Side-chain recognition between a minibinder and SarZ

The target was SarZ from Granulicatella, a transcriptional regulator of the helix-turn-helix type.

Target sequence: MKTDNPLSKRLCYSIYSTQKLVNKYYQHALAPYHITYTQFIVLETLWEEEKLSLNEIGQRVGLESNTLTPLLKRLEDKKLIIRKRPAANKRQLTIRLSANGKRLHEELEQHLKSCFANVEGFDFEKAKELVALNNQLKQTIENFIANKEEDSSQVEQ

The starting binder was a helical protein of 67 residues: DEERIEDFRGEMIFALDLLEHGNKPFAQRTLARFERILREEGGRMSSRLRAALEKYIQILAAAIAAN

This is the structural model for those sequences.
């Protein structure tokens, strides 16, 4: 008799415990910059692509608009981002880095150490492989959730 | 000028916030950056822009000295 999916349980716990440790690390590492880990993730998206809509940010970081909007307000109050409606399309709110937000990127690149920077035996090739595998897993789970939401919407309507 | 003035002001405000939260080195680097910009570009700045940057330098330096 096989136990159902013991590797799956170990994988789920491994992901969960790793994510909690990464969050804890960045909570401490980002404290001198007075930003939260969630704020840092949003800023990373803007450092990769300097100008995004609210929806594009939400899609990339996996946050709903009701969570993202007050977070963006706090970043704006810290002078790290600018929220604008372009003259060409005043209904579209765009988010971009301020000069201060761009400066913060340079500061963090120079002074913030990755949680993996000093992990012996964890090198660039292993990191690339892990990212690829996580992206495949993420896509599979997203598809499963989308199918389950489709079934649930038929019941809830 | 107005955009650059607001940019400098935003950098100062963020540096003061970080200083209040224990990151004096960040505030010191911001001050050094402002001083370098004034030294390197001050002769080409409008009097209004230069005065704003000088004001922000004084505010930031005073806050750093108080900590």
């Amino acid at each position: 008799m096989k136990t159902d999916n013991p590797l799956s349980k170990r994988l789920c716990y491994s992901i969960y415990s790793t994510q909690k440790l990464v969050n804890k690390y960045y909570q401490h590492a980002l404290a001198p910059y007075h930003i939260t880990y969630t704020q840092f993730i949003v800023l990373e998206t803007l450092w990769e692509e300097e100008k995004l809509s609210l929806n594009e940010i939400g899609q990339r970081v996996g946050l709903e608009s009701n969570t993202l909007t007050p977070l963006l307000k706090r970043l704006e109050d810290k002078k790290l981002i600018i929220r604008k409606r372009p003259a060409a399309n005043k209904r579209q709110l765009t988010i971009r880095l301020s000069a201060n937000g761009k400066r913060l990127h340079e500061e963090l690149e120079q002074h913030l150490k990755s949680c993996f920077a000093n992990v012996e035996g964890f090198d660039f090739e292993k990191a690339k492989e892990l990212v690829a595998l996580n992206n495949q897993l993420k896509q599979t789970i997203e598809n499963f959730i989308a199918n389950k939401e489709e079934d649930s919407s038929q019941v809830e309507q | 000028d107005e955009e650059r003035i607001e940019d400098f002001r935003g950098e100062m405000i963020f540096a003061l916030d970080l200083l209040e939260h224990g990151n004096k080195p960040f505030a010191q680097r911001t001050l050094a950056r402002f001083e370098r910009i004034l030294r390197e570009e001050g002769g080409r700045m409008s009097s209004r822009l230069r005065a704003a940057l000088e004001k922000y330098i004084q505010i930031l330096a005073a806050a750093i000295a108080a900590n």

The site on the target brought together P32, Y33, H34 and I35, the segment from K78 to L80, and a helix bearing A99, N100, R103, L104, E106, E107 and H111. The binder faced it with its first two helices and the loop between them. All structures and binding outcomes described here were computed, and none was measured. Each design was made from the incumbent, the best binder up to that point, and compared with it.

Design 1. The predicted affinity of E11I came out behind that of the starting binder. In the first helix, E11 had lain against target N100 and formed a salt bridge with R103. Isoleucine kept only the N100 contact. Binder I13 also left target K79, while binder R33 gained a salt bridge with E106, an exchange that apparently did not cover the losses.

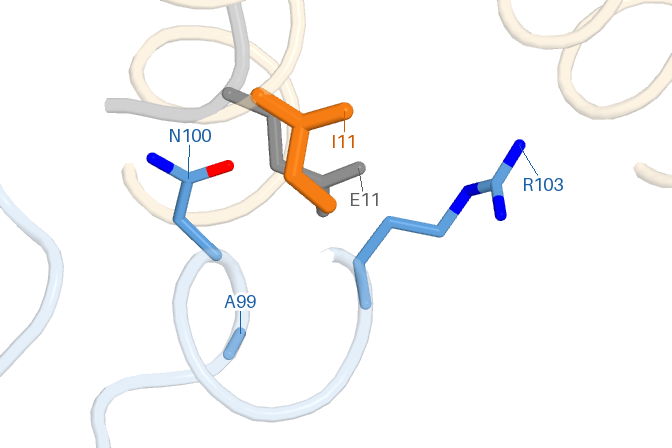
E11I beside target A99, N100 and R103, with the old side chain gray, the new one orange and target residues blue. Dashes in these pictures mark polar contacts in a single prediction; the description keeps to bonds found in a majority of the models.

Design 2. For F14Y, the computation gave tighter binding. In the first helix, F14 had rested against target L80, N100 and L104. Tyrosine preserved these contacts, reached K78 and hydrogen-bonded to the backbone of Y33. The hydroxyl probably helped by finding a polar partner without displacing the ring from the leucines. This design became the incumbent.

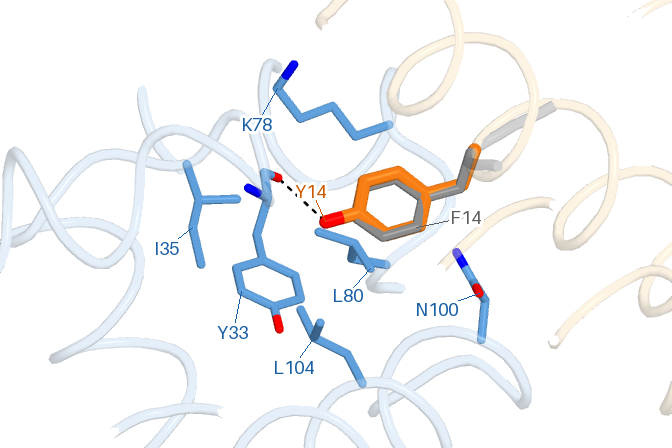
F14Y among target Y33, K78, L80, N100 and L104.

Design 3. Y14N looked like a large step backward in the prediction, and no reliable bound arrangement emerged. Asparagine can form hydrogen bonds, but it was probably too short and polar to cover target L80 and L104 while reaching the Y33 backbone.

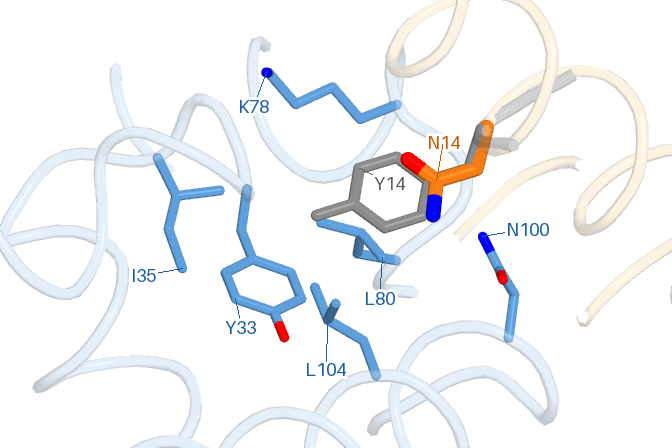
Y14N among target Y33, K78, L80, N100 and L104.

Design 4. With D7E+Y14F+T30L applied, predicted binding was greatly reduced. Binder position 7 still touched target A99, and position 30, in the second helix, had no persistent partner before or after. F14 gave up the Y33 hydrogen bond and the K78 contact. That reversal of design 2 probably contributed, although the other replacements may have added to the cost.

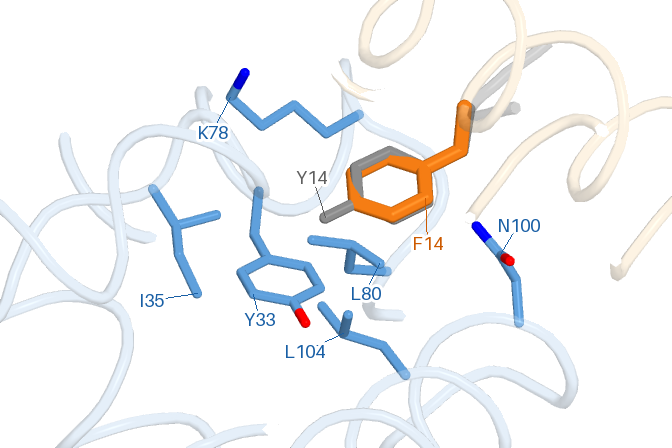
Y14F among target Y33, K78, L80, N100 and L104.

Design 5. E11I, now on the Y14 background, was expected to bind far less avidly than the incumbent, and could not be placed reliably on the target. Here E11 touched target N100 but had no salt bridge with R103, so the loss of that ion pair could not explain the result.

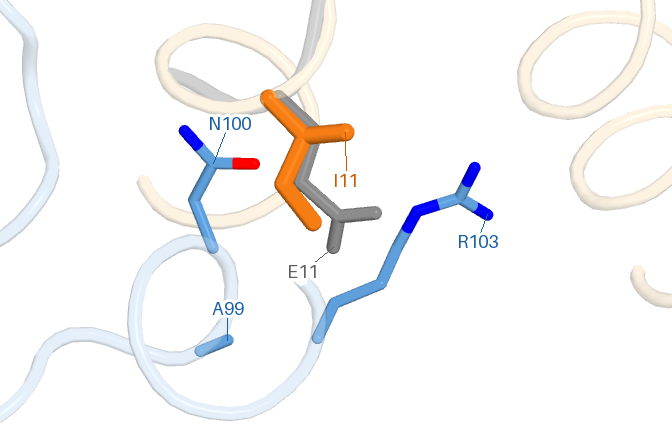
E11I overlaid on the incumbent's pose, near target A99, N100 and R103.

Design 6. The computed affinity of D7S+G10E+T30V fell far behind, leaving the complex uncertain. In the incumbent's first helix, D7 met target A99 and G10 only grazed K79 and N100, while T30 lacked a lasting contact. Glutamate may have crowded the space left by glycine, but its effect was not isolated.

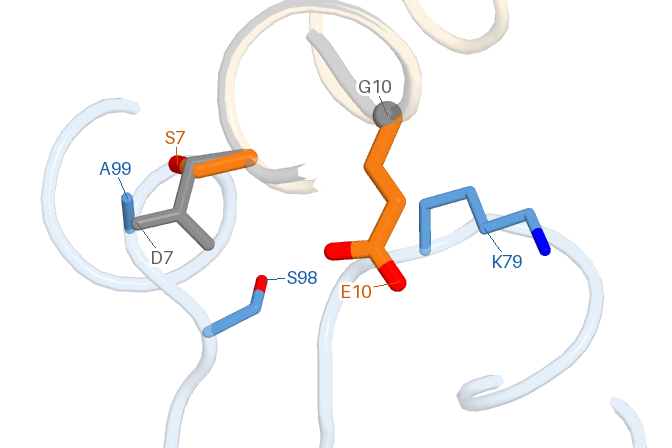
D7S and G10E overlaid on the incumbent's pose, near target K79, S98 and A99.

Design 7. For E11N+N23G+F26W, much weaker binding was computed, with no dependable model of the complex. The replacements affected the contact of E11 with target N100, the hydrogen bond from loop residue N23 to the P32 backbone, and the seat of second-helix F26 against Y33 and E107. Glycine had no side chain to supply that bond, and tryptophan may have been too bulky.

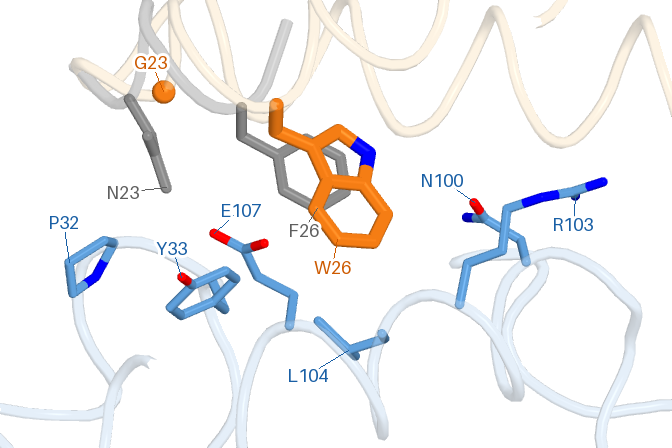
F26W and N23G near target P32, Y33, R103, L104 and E107.

Design 8. E11D+M12K+Y14F appeared to be a major setback in the model, which found no convincing placement. The design shortened the side chain facing target N100, put a charge at a position without regular target contact, and removed the hydroxyl that bonded to Y33. Only the last had been shown to be useful on its own.

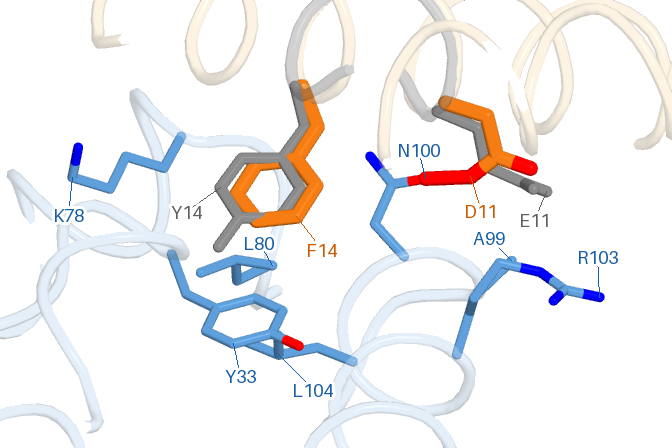
Y14F and E11D near target Y33, L80, N100, R103 and L104.

Design 9. With N23E in place, binding was predicted to drop sharply, and the binder's position became uncertain. N23 had nestled against target P32 and hydrogen-bonded to its backbone. Proline offers a carbonyl but no backbone NH, so a donor is needed. Asparagine's amide is one and a glutamate carboxylate is not, which plausibly explained the loss.

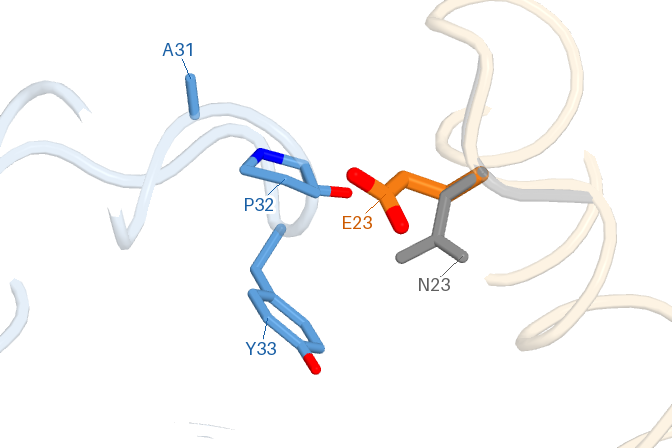
N23E overlaid on the incumbent's pose, near target A31, P32 and Y33.

Design 10. E11R was predicted to bind much less avidly than the incumbent and yielded no trustworthy complex. The replacement reversed the charge of the side chain resting on target N100. Repulsion from nearby R103 was a possible cause, though neutral isoleucine had also fared badly on this background.

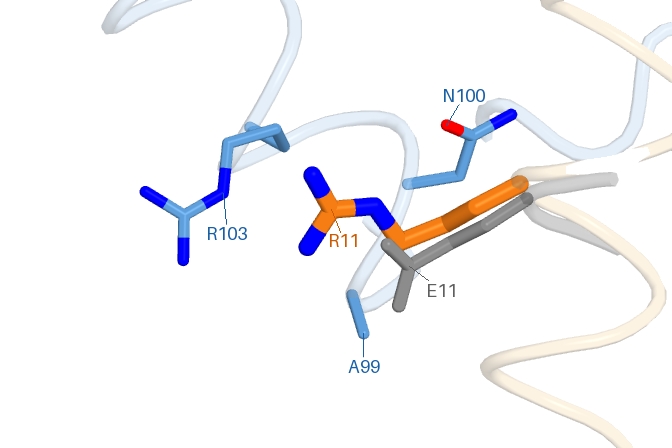
E11R beside target A99, N100 and R103.

Design 11. The modelled affinity of D17E came out about even. This first-helix acid kept its hydrogen bond to target H34 and its salt bridge with K78, losing only some packing against H34. Either chain length apparently delivered the carboxylate to both partners. The incumbent was retained.

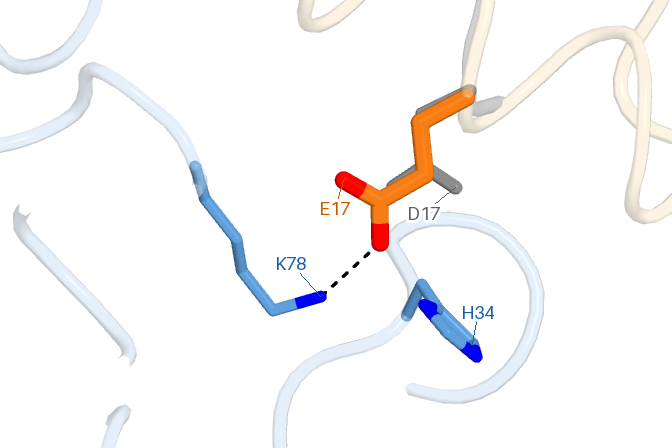
D17E beside target H34 and K78.

Design 12. For D7V, the calculation gave far weaker binding. Aspartate had sat against target A99, whereas valine merely brushed it. A branched side chain may have fitted this part of the helix poorly, but so small a change in contact did not fully explain so large an effect.

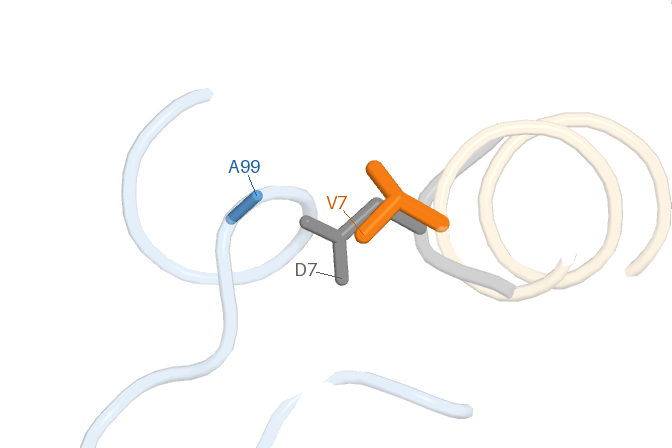
D7V beside target A99.

Design 13. D7E+G10E+L18I looked like a severe reverse in the prediction, with no well-defined binding mode. Along the first helix, it lengthened the acid at target A99, added bulk near K79 and N100, and reshaped the leucine lying on Y33 and H34. It shared G10E with design 6, which cast suspicion on that replacement without proving it responsible.

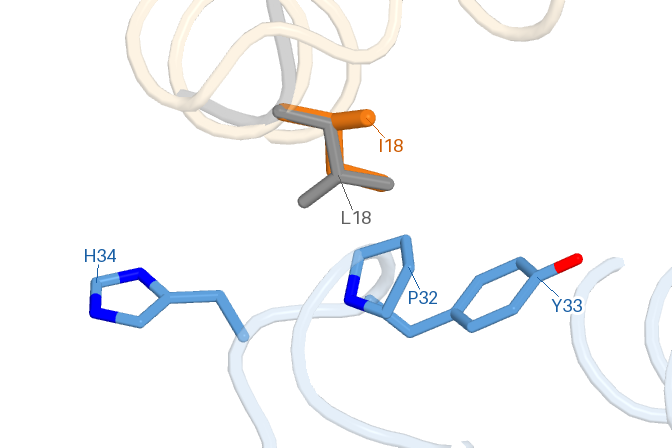
L18I overlaid on the incumbent's pose, near target P32, Y33 and H34.

Design 14. With D7T+I13L+R29D applied, expected binding was much reduced, and the docking remained unresolved. D7 and I13 had touched target A99 and K79, respectively. In the second helix, R29 had paired with E107 and leaned on H111. Aspartate there would set like charges together, a plausible penalty that could not be separated from the other changes.

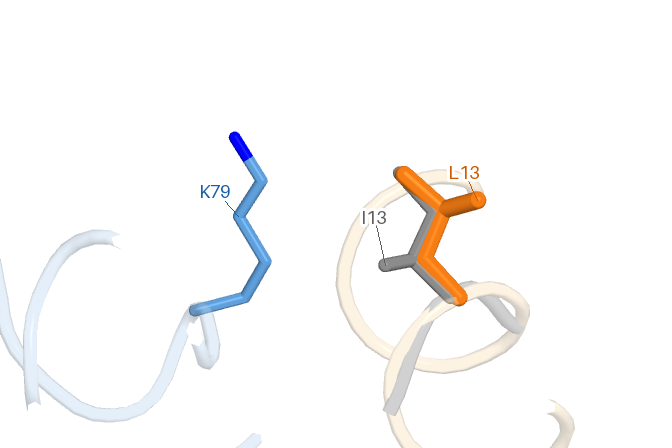
I13L overlaid on the incumbent's pose, near target K79.

Design 15. I13E+Y14F+A62E was expected to bind less avidly than the incumbent. E13 turned a packing contact with target K79 into a salt bridge, but F14 again surrendered the Y33 hydrogen bond and the K78 contact. Position 62, in the third helix, stayed out of the interface. Binder F26 gained contact with R103, and R29 lost H111. The new ion pair, if helpful, apparently did not offset the losses.

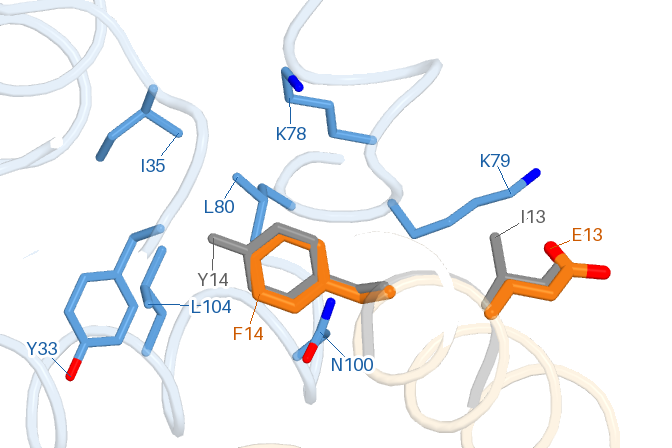
Y14F and I13E among target Y33, K78, K79, L80, N100 and L104.

Design 16. The predicted affinity of M12A+D17E+F26Y came out ahead. Position 12 still had no stable target partner, E17 held H34 and K78 as aspartate had, and Y26 lay against Y33 and E107 like the phenylalanine before it. The contacts therefore did not explain the gain. D17E alone had been neutral, which pointed to M12A, F26Y or an effect of the combination. All three were carried into the new incumbent.

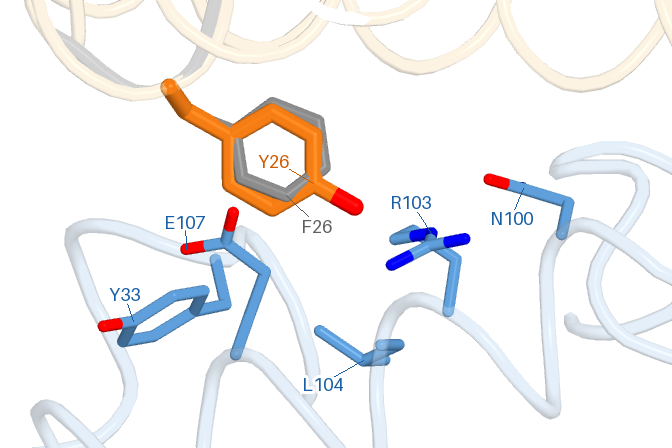
F26Y among target Y33, N100, R103, L104 and E107.

Design 17. For E3I+Y26Q+R33H, far weaker binding was computed, and no credible complex formed in the model. Binder E3 had no consistent target contact, while second-helix R33 had lain against target R103 despite their like charges. Glutamine removed the ring that rested on Y33 and E107, a likely contributor, though not one tested alone.

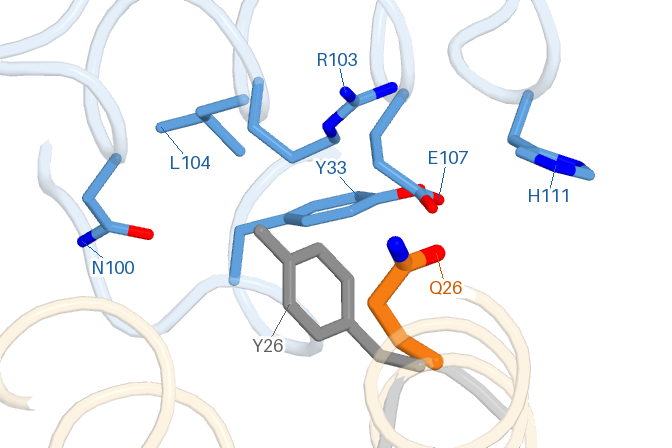
Y26Q overlaid on the incumbent's pose, near target Y33, R103, L104 and E107.

Design 18. E17D looked like a large step backward in the prediction, which no longer positioned the binder reliably. The two acids had been interchangeable in design 11. With A12 and Y26 present, the longer reach of glutamate may have been needed to engage target H34 and K78, although the contacts gave no direct evidence for this.

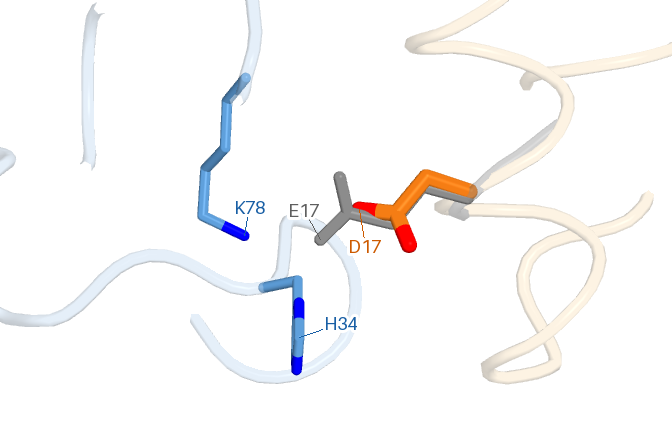
E17D overlaid on the incumbent's pose, near target H34 and K78.

Design 19. With R4K+E11I+I13E applied, predicted binding was enhanced. Position 4 remained without a lasting target contact. I11 added A99 to the existing N100 contact, and E13 formed a salt bridge with K79 in place of simple packing. Binder Y26 extended onto R103 and L104, R29 gained a hydrogen bond to H111, and N23 lost its packing on P32 but kept the hydrogen bond. E11I had twice lost alone, and I13E once in company, so the gain seemed to depend on context and belonged to no single replacement. All three were kept.

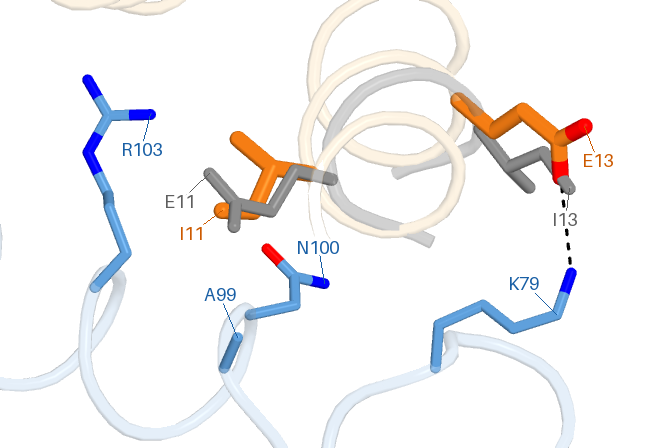
E11I and I13E near target K79, A99, N100 and R103.

Design 19 was the best overall and was predicted, with a confidently modelled interface, to bind far better than the starting binder. It carried R4K+E11I+M12A+I13E+F14Y+D17E+F26Y.

Final sequence: DEEKIEDFRGIAEYALELLEHGNKPYAQRTLARFERILREEGGRMSSRLRAALEKYIQILAAAIAAN

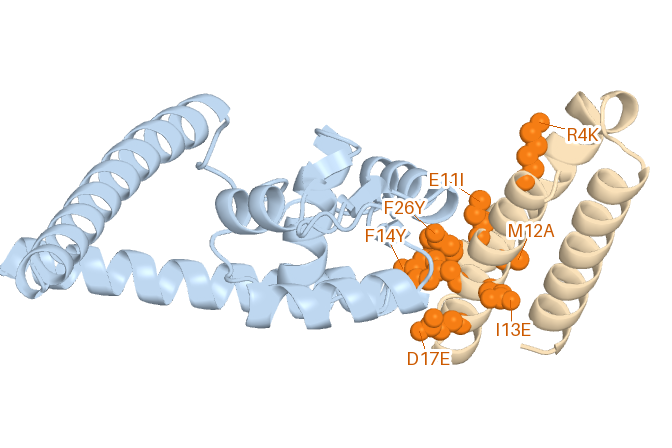
The final complex, with the target pale blue, the binder pale orange and side chains that differ from the start as orange spheres.

The predictions favored a binder that set aromatic rings against this site and surrounded them with matched polar groups. The clearest preference was for tyrosine at binder position 14, covering target L80 and L104 and bonding to the Y33 backbone. A second ring at position 26, tyrosine in the best design, lay against Y33, R103, L104 and E107, while L18 and H21 covered H34. Around them, the favored arrangement had acids at 13 and 17 facing target K79 and K78, arginine at 29 facing E107 and H111, and asparagine at 23 donating to the P32 backbone. Aspartate at 7 rested on target A99, and isoleucine at 11 was favored only alongside other changes.

The predictions argued against removing the ring or hydroxyl at 14, and against valine at 7, arginine at 11, glutamate at 23, or aspartate at 17 once A12 and Y26 were present. Glutamate at 10, tryptophan or glutamine at 26 and aspartate at 29 were also suspect, although each was seen only in combination.